# Replacements in a minibinder against a Knr4/Smi1-like protein

The target is a Knr4/Smi1-like domain-containing protein from Bacilli.

Target sequence: MWKENLNRVKKIEESYGDKINRGATNDEIAKFTKKIKKDLNIEFPKGYIEILKEINGLDFNGFVLYGVDEELMENRENIEQRVYGAIEYNEIWYDVEENKAYIFLGESNVSWYVYEKKTKLYWELDNPSGSEMYSFKKFSELFDKMLNDSLL

Starting binder: MDENYSIEELIEEYLKFREIDRELYREEREVRREGGSSESGRRIRRRFREERPEVRKRQLYLIVMMWKKLNQ

Structure prediction before any mutation:
């Protein structure tokens, strides 16, 4: 279960005097959802949003969960880790029209973590070929695999 | 965005930033082992973590440029 793996990541960070980020607030999520709809005409899948309410972004061993862009956060000077902004990164991704088939939710040195709009499946894509490697019905399952890989 | 780069130049630049990315993580781990909870160690790690998103953004930008070049 992804919460067990996240707790392992948290304990490792704490052992070095670091902390993982807090969850995004409902107000932050509302601004985030409104802005990506305005800027990119997309809606984040609910499974991704629910995880952001527990942790707003992560960078552990190069495995990255995108989060609520820092410009939309309250008290951002108190952020434990820099947030890779999901809106900012999807704006870059969308410079190639074909990438609009996906919503990009995270990355690592070997993978991109995405939601496919047409099928409503989550994928781990190969970085940098874009080949579809593993599919998941729930974001929690994709996120759990990402966390498990980050712990190896 | 420089549309005049060759695909070979884009690949070379991408690999350069990929190596910079690996070096930042390697250096962060080394600082953790040597003085992870000290104030100076935390300051150094914070600097690395502030730099890393830009390095990742550069890699993404180069991937996008390579894809656009291949579609020409």
């Amino acid at each position: 279960m992804w919460k067990e793996n996240l707790n392992r990541v948290k304990k490792i960070e704490e052992s070095y005097g670091d902390k993982i980020n807090r969850g995004a607030t409902n107000d932050e999520i509302a601004k985030f959802t409104k802005k990506i709809k305005k800027d990119l005409n997309i809606e984040f899948p609910k499974g991704y949003i629910e995880i952001l309410k527990e942790i707003n972004g992560l960078d552990f061993n190069g495995f990255v969960l995108y989060g609520v862009d820092e410009e939309l956060m309250e008290n951002r000077e108190n952020i434990e880790q820099r947030v890779y902004g999901a809106i900012e990164y999807n704006e870059i991704w969308y410079d190639v029209e074909e990438n609009k088939a996906y919503i990009f939710l995270g990355e690592s040195n070997v993978s991109w973590y995405v939601y496919e709009k047409k099928t409503k499946l989550y994928w781990e894509l190969d970085n940098p070929s874009g080949s579809e490697m593993y599919s998941f019905k729930k974001f929690s399952e994709l996120f759990d695999k990402m966390l498990n890989d980050s712990l190896l | 965005m420089d549309e005049n780069y060759s695909i070979e130049e884009l690949i070379e630049e991408y690999l350069k930033f990929r190596e910079i990315d690996r070096e930042l993580y390697r250096e962060e781990r080394e600082v953790r082992r040597e003085g992870g909870s000290s104030e100076s160690g935390r300051r150094i790690r914070r600097r690395f973590r502030e730099e890393r998103p830009e390095v990742r953004k550069r890699q993404l930008y180069l991937i996008v440029m390579m894809w656009k070049k291949l579609n020409q």

Plausible as they may be, all the structures and binding effects described here are predictions, not measurements.

## 1. R49K + R56M

With R49K + R56M, predicted affinity decreases. In the binder's second helix, R49 forms salt bridges with target E13 and D18, whereas lysine reaches only E13. Binder R56 pairs with target E107 and hydrogen-bonds to N109 and the G62 backbone. Methionine still packs here but gives up those polar links. Either loss could matter, and the starting binder remains the working design.

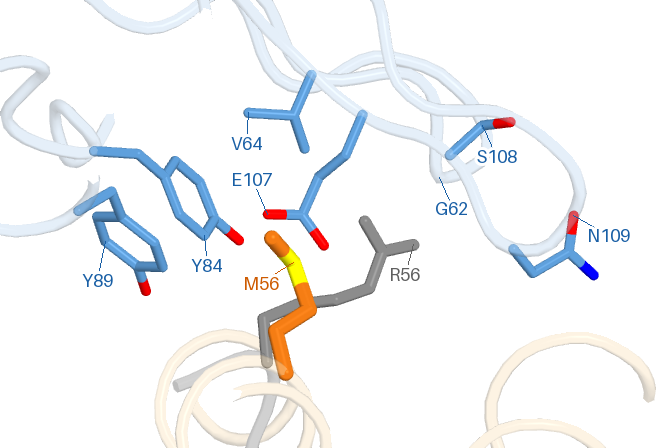
R56M beside target G62, Y84, E107 and N109, with the old side chain gray, the new one orange and target residues blue. Each close-up shows one of several predicted models, with close polar atoms joined by dashes; a bond that most other predictions lack is treated as absent in the text.

## 2. R18K + K57L

R18K + K57L leaves predicted affinity about the same. In the first helix, lysine preserves binder R18's hydrogen bond to the target N109 backbone. Binder L57 trades a salt bridge with target E88 for packing on Y89, while still touching I92. That bridge appears dispensable, but neither replacement is kept.

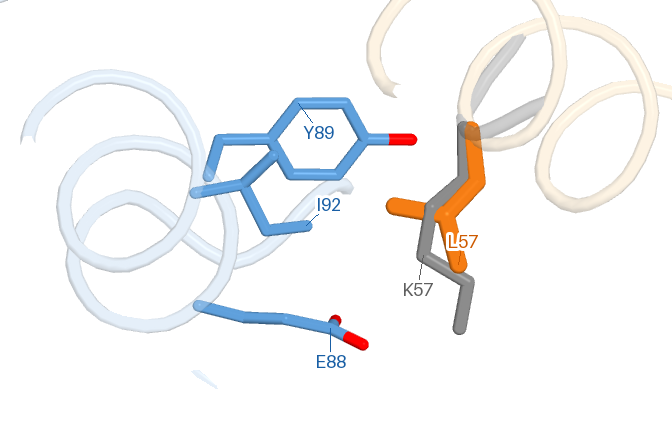
K57L near target E88, Y89 and I92.

## 3. L60Y + W67F

L60Y + W67F gives a far poorer predicted binder and is dropped. Binder L60 lies against target Y89, I92 and W93. Tyrosine loses I92 and gains a hydrogen bond to target E107, while binder F67 touches target V96 as tryptophan did. The larger ring at 60 may fit badly, though the paired change prevents assigning blame.

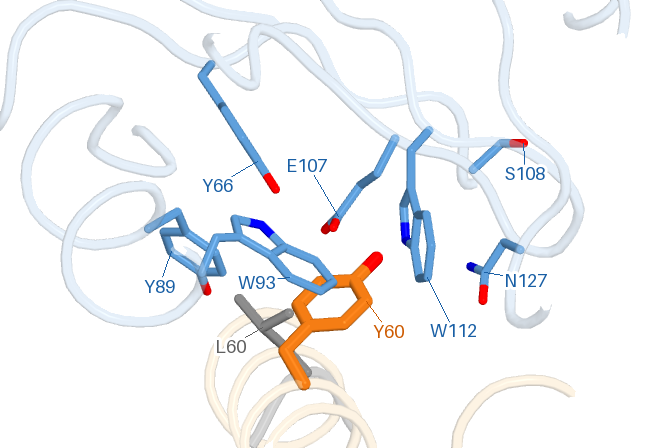
L60Y among target Y89, W93 and E107.

## 4. R45M

R45M is expected to hurt. Binder R45, in the second helix, hydrogen-bonds to the target Y16 backbone and forms a salt bridge with D18. Methionine makes no lasting contact. This lone replacement suggests that the site needs arginine's charged, hydrogen-bonding tip as well as its length, and R45 stays.

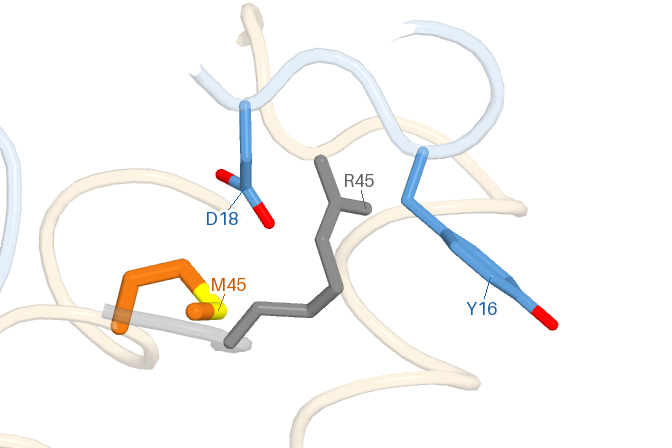
R45M beside target Y16 and D18.

## 5. R32N + R45H + R49N + I63V

The candidate R32N + R45H + R49N + I63V ranks worse and is set aside. The binder's arginines lose their salt bridges to the acidic patch of target E13 and D18. Binder N32 hydrogen-bonds to target Y16 and N61, and binder H45 to target E13 and D18, but binder N49 hardly reaches the surface. Binder V63 retains packing on target W112. Neutral hydrogen bonds seem a poor substitute for charge pairing here.

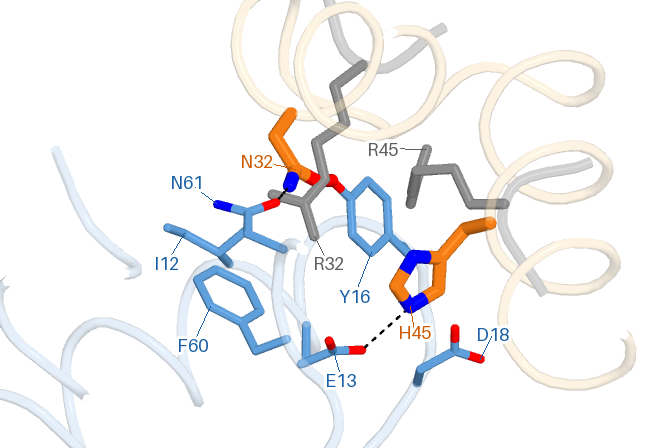
R32N and R45H near target E13, Y16, D18 and N61, with the old binder superimposed on the new pose.

## 6. P53R

Predicted affinity increases with P53R. Proline, midway along the binder's second helix, packs on target Y84 and makes a backbone hydrogen bond to Y89. Arginine keeps the Y84 packing and adds a salt bridge to target E70 and a hydrogen bond to the V83 backbone, despite approaching the positively charged R82. These links may explain the gain, as may removing a proline from a helix. This becomes the working design.

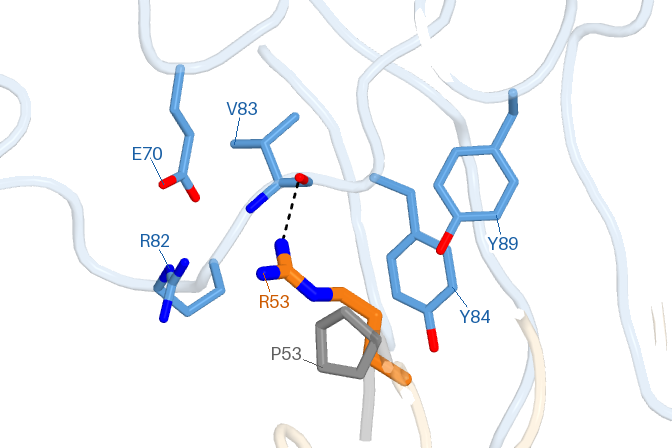
P53R among target E70, R82, V83 and Y84.

## 7. Y14T + R42H + K57R + K68Q

Predicted affinity is lower for Y14T + R42H + K57R + K68Q, so none is kept. Shortening binder Y14 removes its contacts with target N127 and P128. Binder H42 engages target D18 instead of G17, and binder R57 holds target E88 but loses I92. Binder Q68 exchanges a salt bridge with target D95 for a hydrogen bond to its backbone. The cost may be shared among these changes.

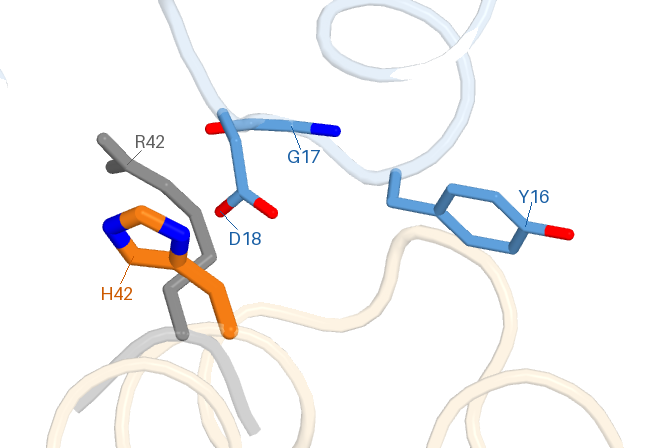
R42H near target Y16, G17 and D18.

## 8. E50Q + R52H + I63M + V64L

E50Q + R52H + I63M + V64L makes a poorer predicted binder, and the working design stands. Binder Q50 loses glutamate's salt bridge to target R82, while position 52 remains marginal. Binder M63 adds target W93 and N127 to its W112 contact, and binder L64 gains target W93 but loses D95 and V96. Larger hydrophobic side chains bring no net benefit in this combination.

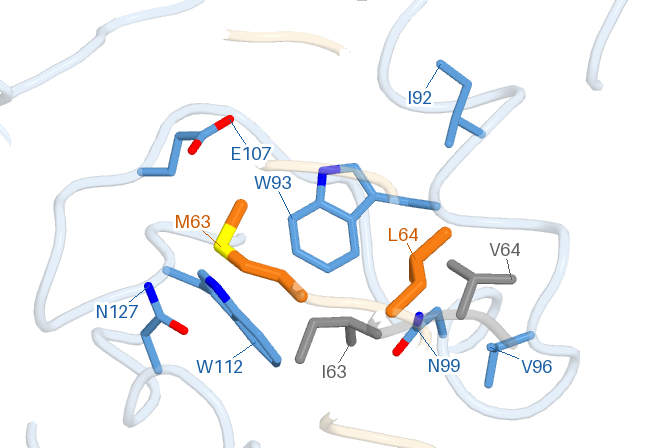
V64L and I63M near target I92, W93, V96, W112 and N127.

## 9. R42K + R45D + R52K + I63L

Predicted affinity decreases sharply with R42K + R45D + R52K + I63L, which is discarded. Binder D45 puts a negative charge beside target D18, turning attraction into likely repulsion, and binder K42 lets go of target G17. Binder K52 gains a salt bridge to target D59, and binder L63 adds packing on target W93. Given the R45M result, the charge reversal is the leading suspect.

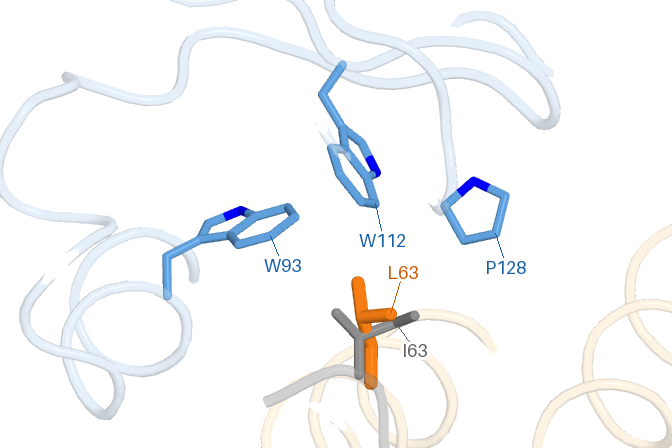
I63L beside target W93, W112 and P128.

## 10. Y25L + K57L

Y25L + K57L gives a better predicted binder and is carried forward. In the first helix, binder L25 packs on target N61 just as tyrosine did. Binder L57 leaves target E88 and I92 for the Y89 ring, a natural partner for leucine. Since K57L made little difference alongside R18K, the gain may depend on Y25L or on the changed background. The contacts do not settle this.

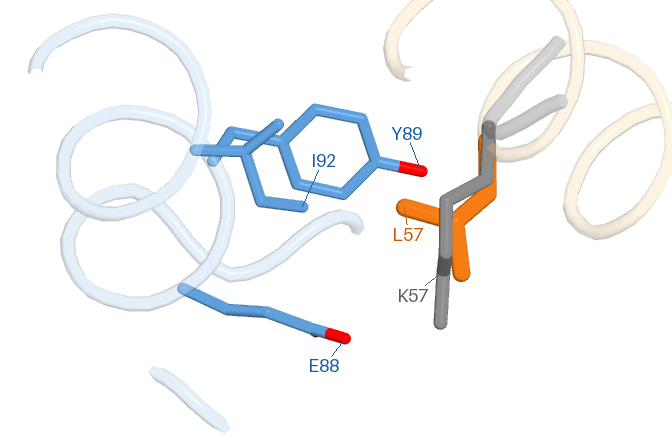
K57L beside target E88, Y89 and I92.

## 11. R42Q

R42Q ranks about level with the working design and is not adopted. Binder R42 now rests on target Y16 and G17, and glutamine retains the G17 contact. Positive charge seems unnecessary here, unlike at binder position 45, a helical turn away.

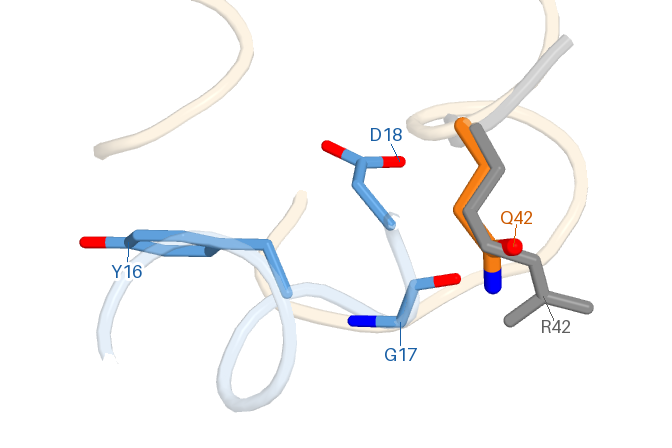
R42Q near target Y16, G17 and D18.

## 12. R52M + Y61K

Predicted affinity hardly moves with R52M + Y61K, and neither is kept. Binder M52 gives up a salt bridge to target D59 and packing on G62, only grazing Y84. Binder K61 touches target I92 as tyrosine did, presumably through its hydrocarbon stem. Both positions appear tolerant.

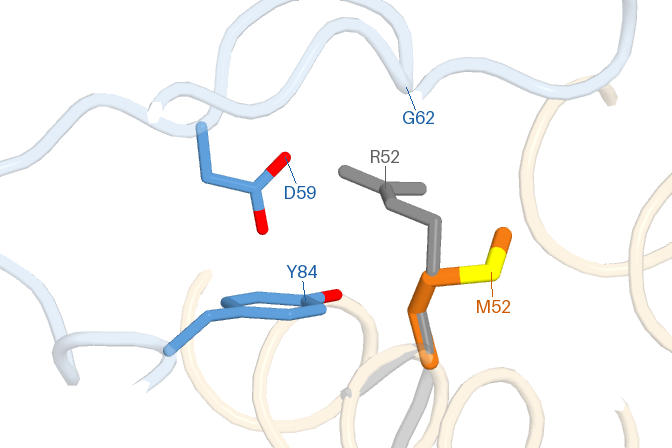
R52M near target D59, G62 and Y84.

## 13. S37A

S37A is expected neither to help nor to hurt. In the loop between the binder's helices, serine and alanine both pack on target Y16, so the hydroxyl apparently adds little. The working design keeps serine.

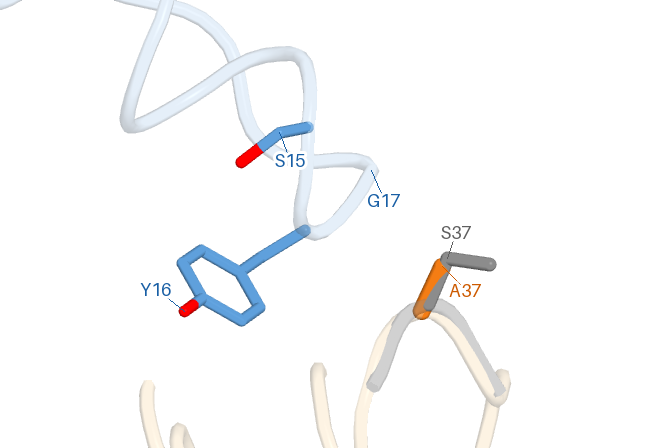
S37A beside target S15, Y16 and G17.

## 14. R45V + E50D + L57F + V64R

R45V + E50D + L57F + V64R ranks worse and is left behind. Binder V45 loses target Y16 and D18, and binder F57 shifts from target Y89 to I92. Binder D50 forms a salt bridge with target R82, and binder R64 forms one with target D95 at the expense of packing on I92. The new charge pairs apparently cannot offset the losses, which again include binder R45.

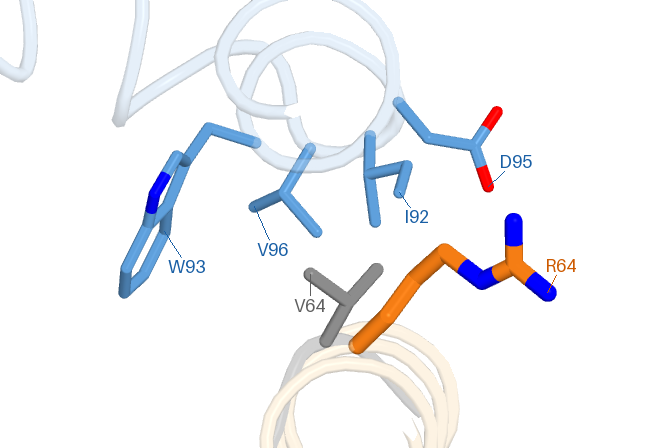
V64R near target I92, W93, D95 and V96.

## 15. L25F + R45H + R49A + R56S

Predicted affinity is much lower with L25F + R45H + R49A + R56S, so the working design is unchanged. Binder F25 still packs on target N61, but the other replacements remove salt bridges to target E13, D18 and E107. Binder H45 only hydrogen-bonds to target D18, and A49 scarcely makes contact. Binder S56 hydrogen-bonds to target Y89 and E107 but loses the G62 backbone and Y84. Losing these arginines together probably explains the size of the drop.

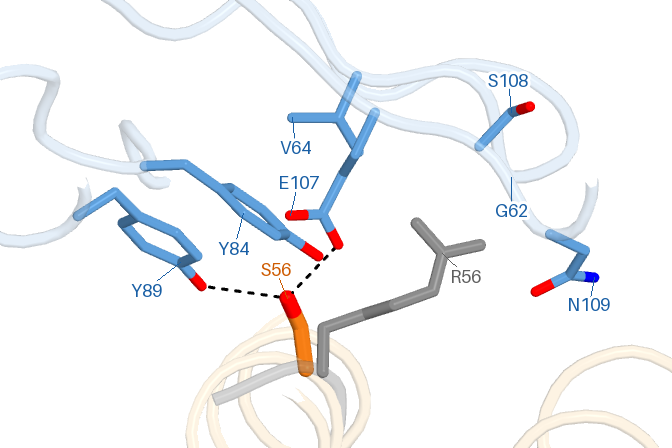
R56S among target G62, Y84, Y89 and E107.

## 16. R29Y + G35L + L60A + W67Q

Predicted affinity is higher with R29Y + G35L + L60A + W67Q, and all are adopted. Binder A60 still contacts target Y89, I92 and W93, perhaps letting the helix sit more comfortably. Binder Q67 keeps target V96, loses W112, and hydrogen-bonds to N99 where tryptophan only packed. Binder positions 29 and 35 have no stable target contact before or after, although replacing glycine could steady the first helix. No single replacement can be credited.

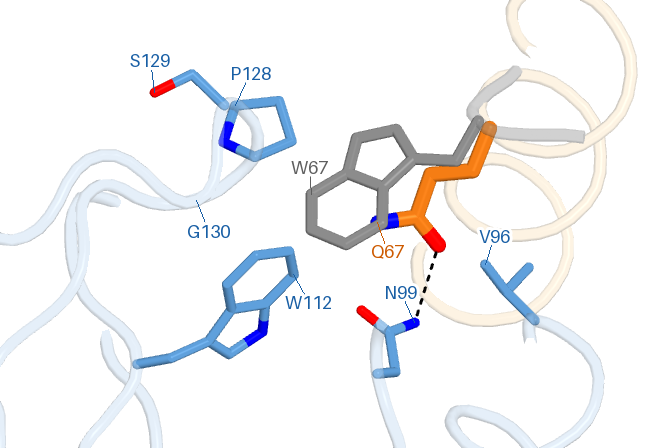
W67Q near target V96, N99 and W112.

## What this target wants

The best design overall is candidate 16, a far better predicted binder than the start, with a confidently modelled interface. It carries Y25L + R29Y + G35L + P53R + K57L + L60A + W67Q.

Final binder: MDENYSIEELIEEYLKFREIDRELLREEYEVRRELGSSESGRRIRRRFREERREVRLRQAYLIVMMQKKLNQ

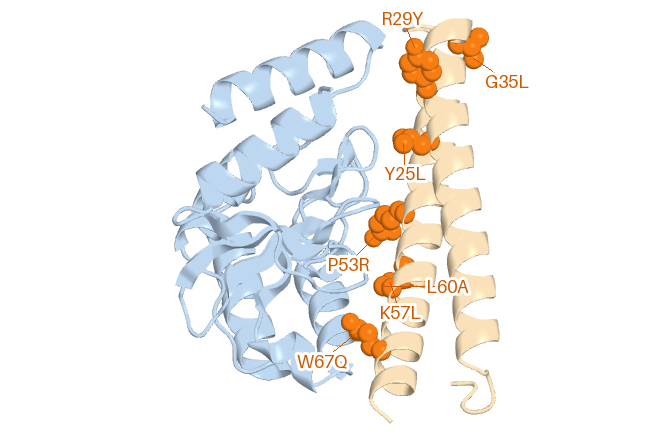
The final complex, with the target pale blue, the binder pale orange and side chains that differ from the start as orange spheres.

The predictions favor long, positively charged side chains facing the target's acidic groups and backbone carbonyls. Single replacements support binder R45, against target Y16 and D18, and binder R53, against target V83 and Y84. Binder R32 and R49 pair with target E13, and binder R56 with target E107, though these were only changed in combinations.

Further along the second helix, the predictions favor modest nonpolar side chains: binder L57, A60, I63 and V64 cover target Y89, I92, W93, V96 and W112. Polar residues suit the end, where binder Q67 meets target N99 and binder K68 meets target D95. Binder positions 37, 42, 52 and 61 tolerate some change.

The predictions argue against removing or reversing the charge at binder position 45 and, less directly, against replacing R49 or R56 or adding bulk at 60, 63 or 64.